A nanobody against a CARD domain-containing protein

The target is a CARD domain-containing protein from Siluroidei, or possibly one domain of it: METVRKNKVFLIDTLSADASIVLQHVQNDNIITRRDYNNLNQPNHTHEQIIIKLLDNVTNKGNDACHKFLQMLEKEELQEIFPQLKELFTPDHTSAERESRPAMAQATNQGKGD

The starting nanobody, numbered sequentially along its chain, is: QVQLVESGGGLVQAGGSLRLSCGASGTTSVFDRMGWYRQASGKQRELVASINIDGSTYYADSVKGRFTISRDNAKNTVYLQMNSLKPEDTAVYYCKASEDQEPDVSEYWGQGTQVTVSS

The two are predicted to dock like this:
Amino acid sequence: METVRKNKVFLIDTLSADASIVLQHVQNDNIITRRDYNNLNQPNHTHEQIIIKLLDNVTNKGNDACHKFLQMLEKEELQEIFPQLKELFTPDHTSAERESRPAMAQATNQGKGD
Amino acid sequence: QVQLVESGGGLVQAGGSLRLSCGASGTTSVFDRMGWYRQASGKQRELVASINIDGSTYYADSVKGRFTISRDNAKNTVYLQMNSLKPEDTAVYYCKASEDQEPDVSEYWGQGTQVTVSS
């Protein structure tokens, strides 16, 4: 839930490129119901409006739905369609930078890419 | 208790066709969505096709134009017609049925049927 909330602007900007394919995947991964899909998939809504409403729907469903949504975005199929998603899941660019680091002040300065 | 049983798998030569069937038992409910997934050896399970209760469909790009999903709600059965089969279609094919239970979705899986496409 926090990861979706923290990255809301990034997800809107990225996923608005094709809201239709996003809705197909969230429905087929059982993240949303058919009623949810029909309410979101309105022909008079922009792709951006659809993604905003989708993210609100997923966050309102709770932590399990947010976790499933992030797992969906991590799939290779989705990252091929939306290459920018790789920034969300794979921040390490070198072997030395691939070290797992706790979220402490010193490690935060290194690990969070400030 | 709900059980999904796949049938129609087997060995087929490249360019051939197979028709998979998946029947549900232990319920008379009509599912909101039914679909087919596949898992090749050493790979993640992937969505192949799905069909909603209203007849709307989804296909993975790798199968568009070759595979056709359909359902018979009276028989509580979903079908996958697989044409122009390729060796890369070799996998265990799993049936999934989904039932909306607002705000959540319940899902049921079959045991799988092997499809092997020889070159």
């Amino acid at each position: 839930m926090e990861t979706v909330r923290k990255n809301k602007v990034f997800l809107i900007d990225t996923l608005s490129a094709d809201a239709s394919i996003v809705l197909q995947h969230v429905q087929n991964d059982n993240i949303i119901t058919r009623r949810d899909y029909n309410n979101l998939n309105q022909p008079n809504h922009t792709h951006e409006q659809i993604i905003i409403k989708l993210l609100d729907n997923v966050t309102n469903k709770g932590n399990d739905a947010c976790h499933k949504f992030l797992q969906m975005l991590e799939k290779e199929e989705l990252q091929e369609i939306f290459p920018q998603l790789k920034e969300l899941f794979t921040p390490d660019h070198t072997s030395a930078e691939r070290e797992s680091r706790p979220a402490m002040a010193q490690a935060t300065n290194q690990g969070k890419g400030d | 208790q709900v059980q999904l049983v796949e049938s129609g798998g087997g060995l087929v030569q490249a360019g051939g066709s197979l028709r998979l069937s998946c029947g549900a038992s232990g319920t008379t409910s009509v599912f909101d969505r039914m679909g087919w997934y596949r898992q090749a050896s050493g790979k993640q399970r992937e969505l192949v096709a799905s069909i909603n209760i209203d007849g709307s469909t989804y296909y993975a790009d790798s199968v568009k134009g070759r595979f056709t999903i359909s359902r018979d709600n009276a028989k509580n059965t979903v079908y996958l017609q697989m044409n122009s089969l390729k060796p890369e279609d070799t996998a265990v094919y799993y049936c999934k049925a989904s039932e909306d239970q607002e705000p959540d979705v319940s899902e049921y899986w079959g045991q799988g049927t092997q499809v092997t496409v020889s070159s």

Plausible as they may look, all the structures and binding effects here are computed, and none is measured.

Variant 1. We put leucine in place of Arg33, a CDR1 residue that hydrogen-bonds to the target's Gln27 and Asn30 and rests against Gln27 and Asn28. The mutation is expected to enhance affinity greatly, and this variant becomes our template. Leucine gives up the hydrogen bonds but keeps the packing, while binder Asp32 settles against target Arg34. A compact, uncharged side chain probably costs less to bury here than a long, charged one.

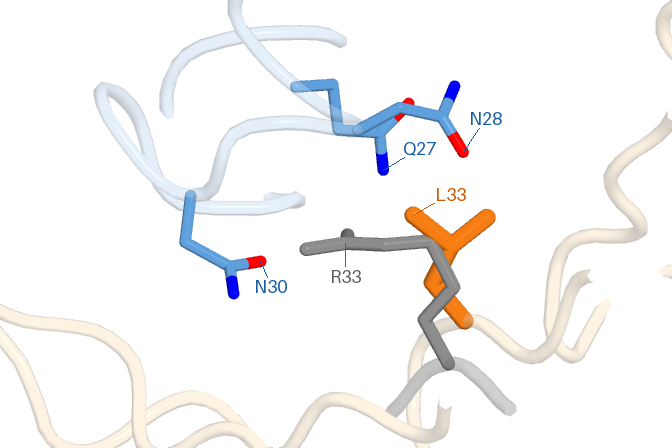
Leucine in place of Arg33 beside target Gln27, Asn28 and Asn30, with the old side chain gray, the new one orange and the target's residues blue. Each close-up shows one of several predicted models, with close polar atoms joined by dashes; the description keeps to bonds found in a majority of the models.

Variant 2. In CDR2 we try isoleucine in place of Ser50, which hydrogen-bonds to target Asn28. By the model, this variant is far less likely to bind, and we keep the template. No reliable pose emerges, but isoleucine has no hydroxyl to offer Asn28 and may also crowd it.

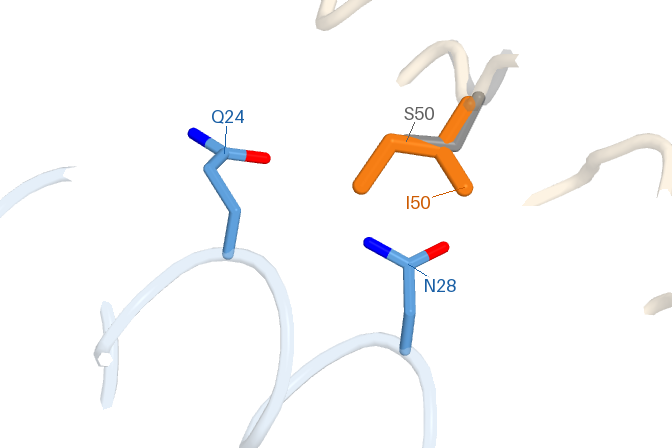
Isoleucine in place of Ser50, overlaid on the template's pose near target Gln24 and Asn28.

Variant 3. Now take phenylalanine in place of Tyr58, whose ring in CDR2 leans on target Gln24. Predicted binding is improved, so we carry the mutation forward. The new ring lies against both Ile21 and Gln24 on the target helix. Removing the hydroxyl presumably makes it a better neighbor for the nonpolar Ile21.

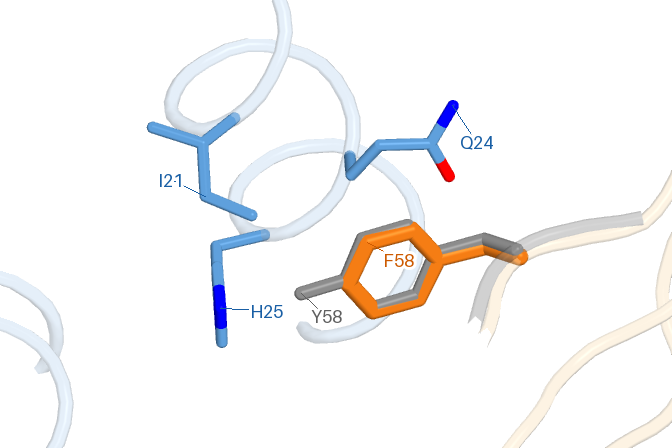
Phenylalanine in place of Tyr58, with target Ile21, Gln24 and His25.

Variant 4. Here tyrosine goes in place of both Asp32 and Pro103. The aspartate lies against target Arg34 and forms a salt bridge with it, and the backbone of the CDR3 proline hydrogen-bonds to target Lys61. The pair is expected to reduce affinity sharply, and the template stands. Tyr32 touches Arg34 without a salt bridge, and Tyr103 only grazes target Thr33. The pose shifts: binder Tyr37 gains a hydrogen bond to target Asp29, but binder Asn52, Ile53 and Asp100 lose contacts with target Gln27, Arg34 and Thr33, respectively. This variant alone cannot divide the blame between the mutations.

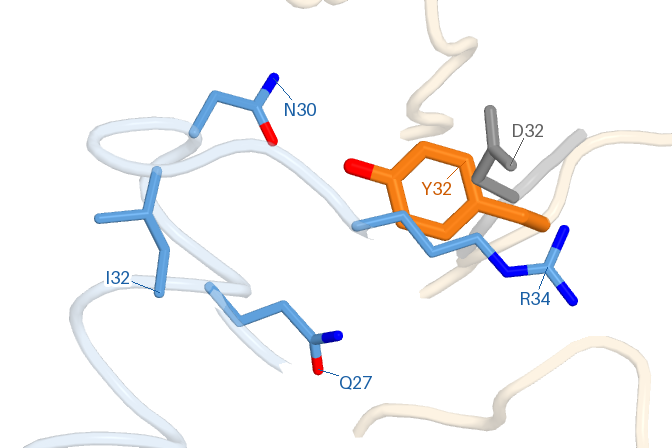
Tyrosine in place of Asp32, with target Gln27, Asn30, Ile32 and Arg34.

Variant 5. Next is tryptophan in place of Asp32, the salt-bridge partner of target Arg34. Predicted binding is greatly reduced. The indole spreads over target Gln27, Thr33 and Arg34, yet the salt bridge is gone, as are those same contacts from binder Asn52, Ile53 and Asp100. The large ring seems to win its surface at its neighbors' expense.

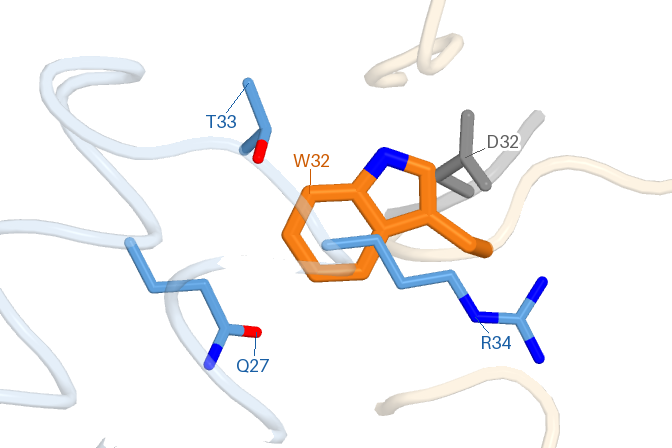
Tryptophan in place of Asp32, with target Gln27, Thr33 and Arg34.

Variant 6. We test tyrosine in place of Asp32 on its own, again replacing the charge that faces target Arg34. The model makes this variant less likely to bind. The ring rests on Arg34 with no salt bridge, and the same three neighbors lose their contacts. The decline is smaller than in variant 4, suggesting that the mutation of Pro103 adds harm of its own there.

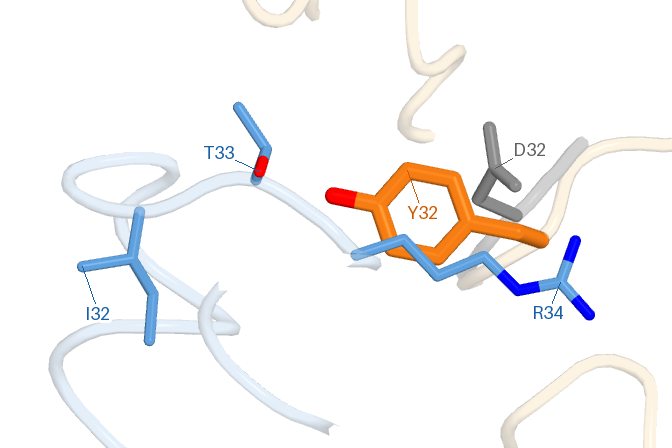
Tyrosine in place of Asp32, with target Ile32, Thr33 and Arg34.

Variant 7. At the base of CDR3 we put glycine in place of Lys96, which hydrogen-bonds to the backbone of target Asn28. We see a steep fall in predicted binding, and the nanobody cannot be placed with confidence. Glycine has no side chain to make that bond, and it may loosen the loop as well.

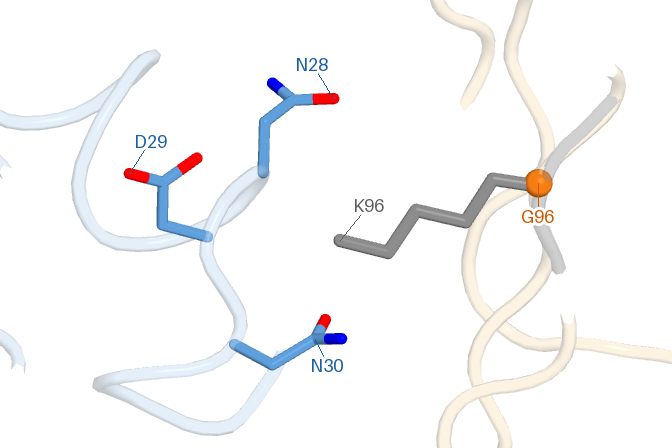
Glycine in place of Lys96, overlaid on the template's pose near target Asn28, Asp29 and Asn30.

Variant 8. Consider glutamate in place of Leu33, which sits against target Gln27 and Asn28. This is expected to reduce affinity severely. There is no trustworthy pose to inspect, but a carboxylate is probably costly to bury against these neutral amides.

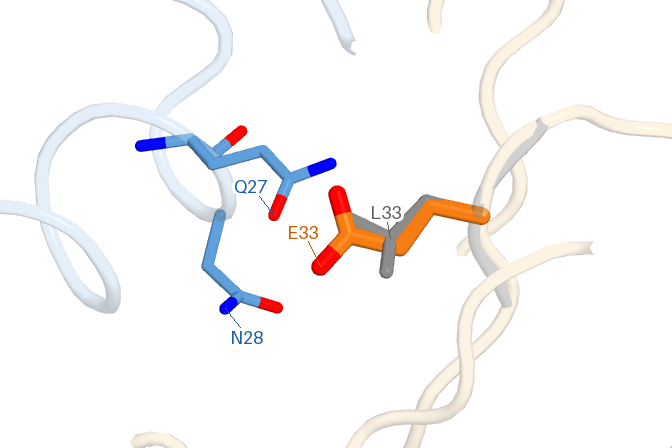
Glutamate in place of Leu33, overlaid on the template's pose near target Gln27 and Asn28.

Variant 9. We try histidine in place of Phe58, the ring covering target Ile21 and Gln24. By the model, binding becomes much less likely. Histidine hydrogen-bonds to Gln24 but no longer packs against either residue. Binder Asp100 gains a bond to the backbone of target Arg35, while framework Gln44 loses its bond to target Glu76 and framework Leu47 leaves target His25. New hydrogen bonds apparently cannot replace nonpolar cover on this helix.

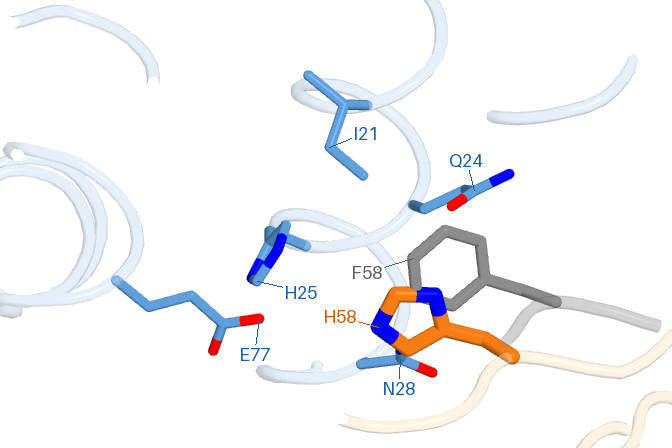
Histidine in place of Phe58, with target Ile21, Gln24, His25, Asn28 and Glu77.

Variant 10. In CDR3, methionine goes in place of Asp100, which touches target Thr33 and Arg34 and hydrogen-bonds to the Arg34 backbone. Predicted binding is strongly reduced, with no dependable pose. Methionine is a poor hydrogen-bond acceptor and lacks the negative charge that likely suits this stretch, where the target has two adjacent arginines.

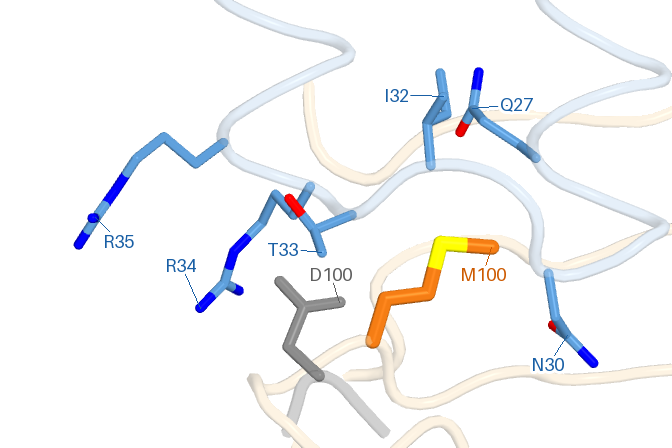
Methionine in place of Asp100, with target Gln27, Asn30 and Ile32 through Arg35.

Variant 11. What about threonine in place of Asp32, the residue paired with target Arg34? The mutation is expected to reduce affinity. Threonine scarcely reaches the arginine, which instead hydrogen-bonds to binder Asn52 and forms a salt bridge with binder Asp54. These substitutes seem not to make up for the original pairing.

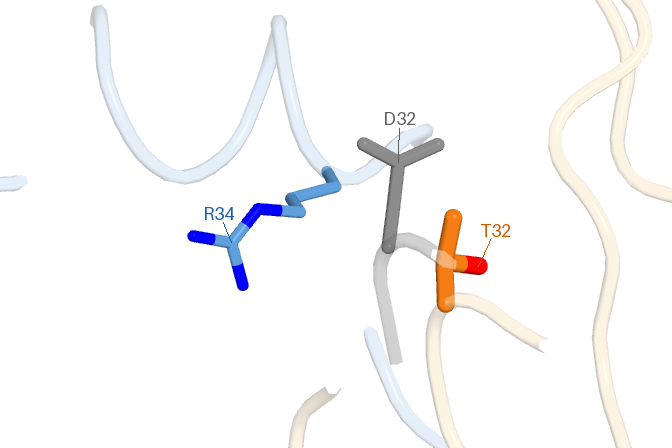
Threonine in place of Asp32, with target Arg34.

Variant 12. With glutamate in place of Asp32, we lengthen the acid that pairs with target Arg34 by one carbon. Predicted binding is reduced. Glutamate touches the arginine, but the salt bridge passes to binder Asp54, and binder Asp100 stops packing against Arg34. Charge alone appears insufficient, and aspartate's shorter reach probably matters too.

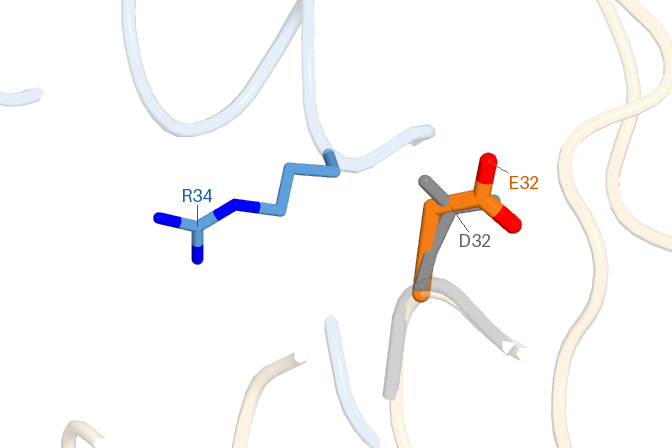
Glutamate in place of Asp32, with target Arg34.

Variant 13. We combine histidine in place of Asp100 with glutamine in place of Glu107, both in CDR3. The aspartate holds target Thr33 and Arg34, and the glutamate hydrogen-bonds to target Asn30. The resulting nanobody is far less likely to bind, by the model, and its pose is uncertain. Losing two negative charges may be the cause, though we cannot separate the mutations.

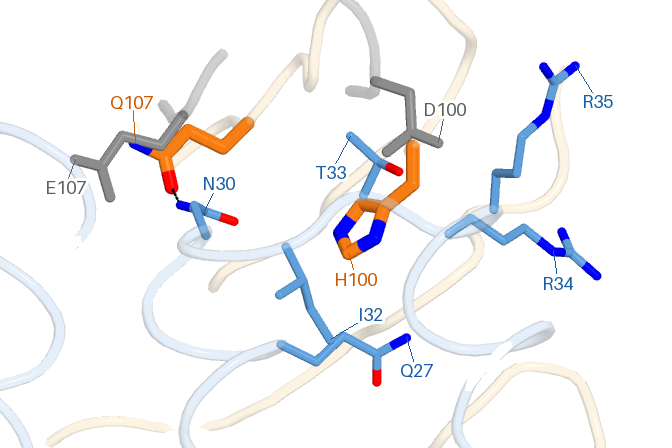
Histidine in place of Asp100 and glutamine in place of Glu107, with target Gln27, Asn30 and Ile32 through Arg35.

Variant 14. Now we put phenylalanine in place of Leu33, against target Gln27 and Asn28. A large loss of affinity is expected, and no convincing pose is found. Being nonpolar is apparently not enough, since a rigid ring may not fit the space that leucine fills.

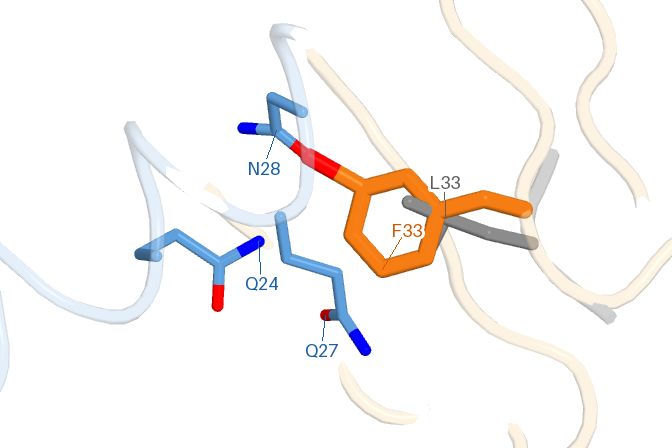
Phenylalanine in place of Leu33, with target Gln24, Gln27 and Asn28.

Variant 15. In CDR2 we try tyrosine in place of Asn52, which hydrogen-bonds to target Gln27. Predicted binding drops a long way. Tyrosine still bonds to Gln27 and packs against it and target Arg34, but the pose moves. Although binder Tyr37 gains a bond to target Asp29, binder Asp32 loses Arg34, salt bridge included, and binder Leu33 leaves Gln27. The ring probably displaces CDR1.

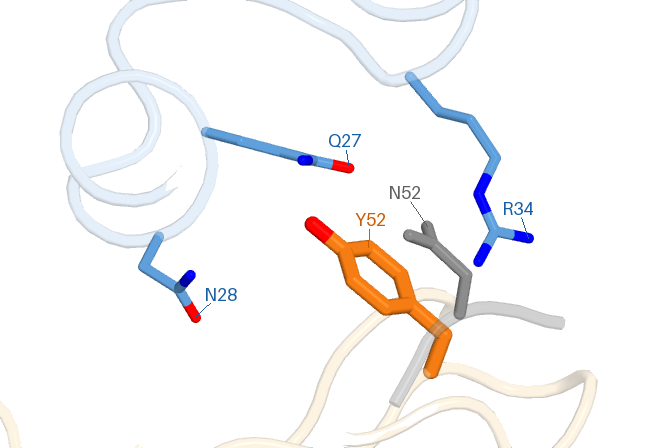
Tyrosine in place of Asn52, with target Gln27, Asn28 and Arg34.

Variant 16. We pair glutamate in place of Asp100 with isoleucine in place of Val105. In CDR3, the aspartate touches target Thr33 and Arg34 and bonds to the Arg34 backbone, while the valine rests on target Asn30 and Thr33. Together the mutations are expected to enhance affinity, and both enter the template. Each new residue keeps its predecessor's contacts. Binder Asp32 packs less against Arg34, and binder Glu102 moves away from target Arg35 and the like-charged Asp36. A snugger fit or less repulsion could explain the gain, but neither mutation can be credited alone.

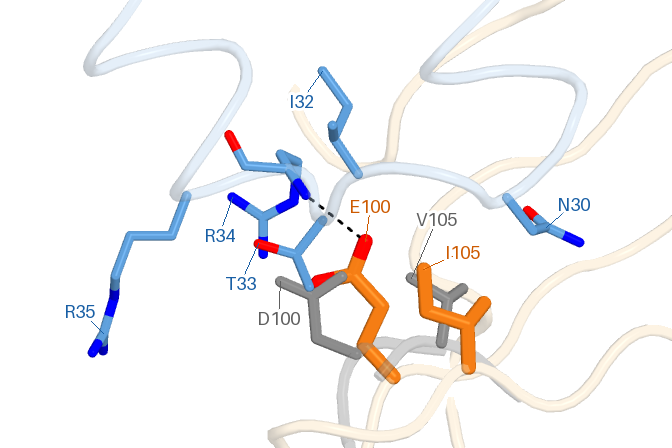
Glutamate in place of Asp100 and isoleucine in place of Val105, with target Asn30 and Ile32 through Arg35.

Variant 17. Next come histidine in place of Ser98, which hydrogen-bonds to target Asn30, and leucine in place of Ile105, which covers target Asn30 and Thr33. The model finds this variant much less likely to bind. Histidine keeps the bond and presses against Asn30, while leucine touches Asn30 but loses Thr33. Crowding or the lost packing may contribute, though such modest changes do not fully explain the decline.

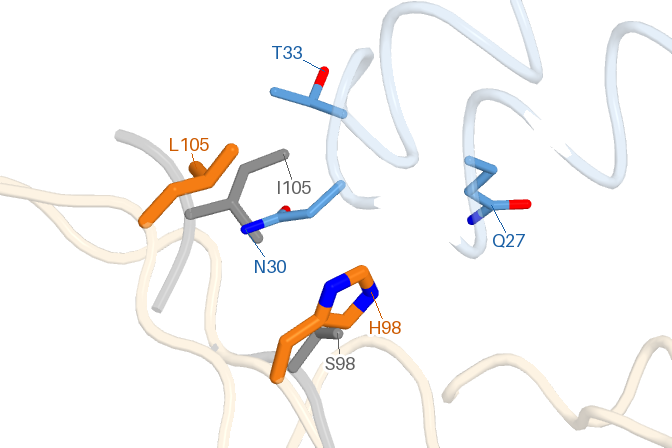
Histidine in place of Ser98 and leucine in place of Ile105, with the template overlaid on the new pose near target Gln27, Asn30 and Thr33.

Variant 18. We put lysine in place of Leu33, the residue lying on target Gln27 and Asn28. Predicted binding is greatly reduced. Lysine touches both, but binder Asn52 loses its bond to Gln27 and binder Gln44 no longer packs against target Glu76. As with arginine and glutamate, a charge seems poorly accommodated at this position.

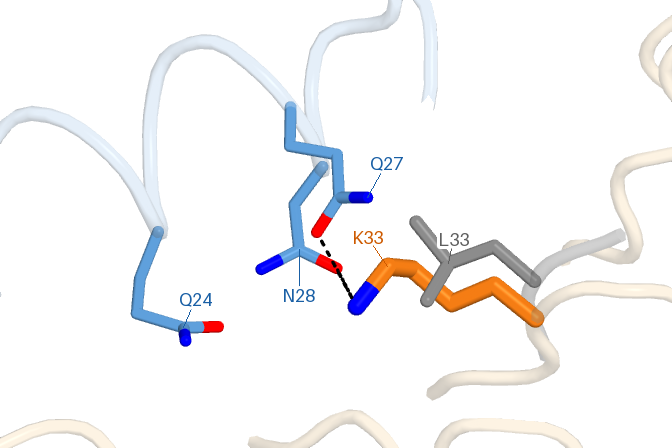
Lysine in place of Leu33, with target Gln24, Gln27 and Asn28.

Variant 19. Here we combine leucine in place of Ile53, which touches target Arg34, with glutamate in place of Phe58, which covers target Ile21 and Gln24. The pair is expected to reduce affinity substantially, and the template is unchanged. No reliable pose results. A charge beside Ile21 is a plausible cause, given what histidine does there, but the leucine could also contribute.

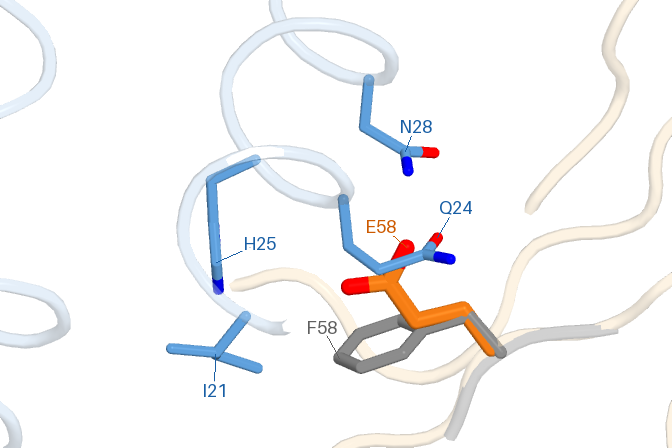
Glutamate in place of Phe58, overlaid on the template's pose near target Ile21, Gln24, His25 and Asn28.

The best design overall is variant 16, which carries Leu33, Phe58, Glu100 and Ile105. Its interface is modelled with confidence, and it is predicted to bind far better than the starting nanobody.

Its sequence is: QVQLVESGGGLVQAGGSLRLSCGASGTTSVFDLMGWYRQASGKQRELVASINIDGSTFYADSVKGRFTISRDNAKNTVYLQMNSLKPEDTAVYYCKASEEQEPDISEYWGQGTQVTVSS

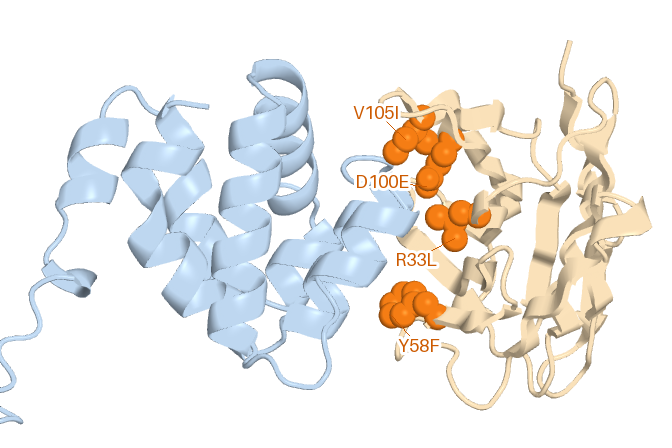
The final complex, with the target pale blue, the binder pale orange and the side chains that differ from the start as orange spheres.

So what does this target want? Along its helix from Ile21 to Asn28, the predictions favor well-fitted nonpolar side chains on the binder: phenylalanine at 58 over Ile21 and Gln24, and leucine at 33 over Gln27 and Asn28. Around these, they favor keeping the hydrogen bonds from binder Ser50 and Lys96 to target Asn28, and from binder Asn52 to target Gln27. Framework Tyr37, Leu47 and Gln44 also contact the target, but are untested.

At target Arg34, the predictions favor two binder acids: aspartate specifically at 32 for the salt bridge, and an acid at 100 for the backbone hydrogen bond. The best design pairs Glu100 with Ile105, which covers target Asn30 and Thr33, and keeps Ser98 and Glu107 bonded to Asn30, though the evidence at 98, 105 and 107 comes only from paired mutations.

The predictions argue against charge or an aromatic ring at binder position 33, polar groups at 58, bulky rings at 32 and 52, and removing the hydrogen-bonding side chains at 50, 96 and 100. Extra contacts from one residue appear to be worth little when they push its neighbors off the target.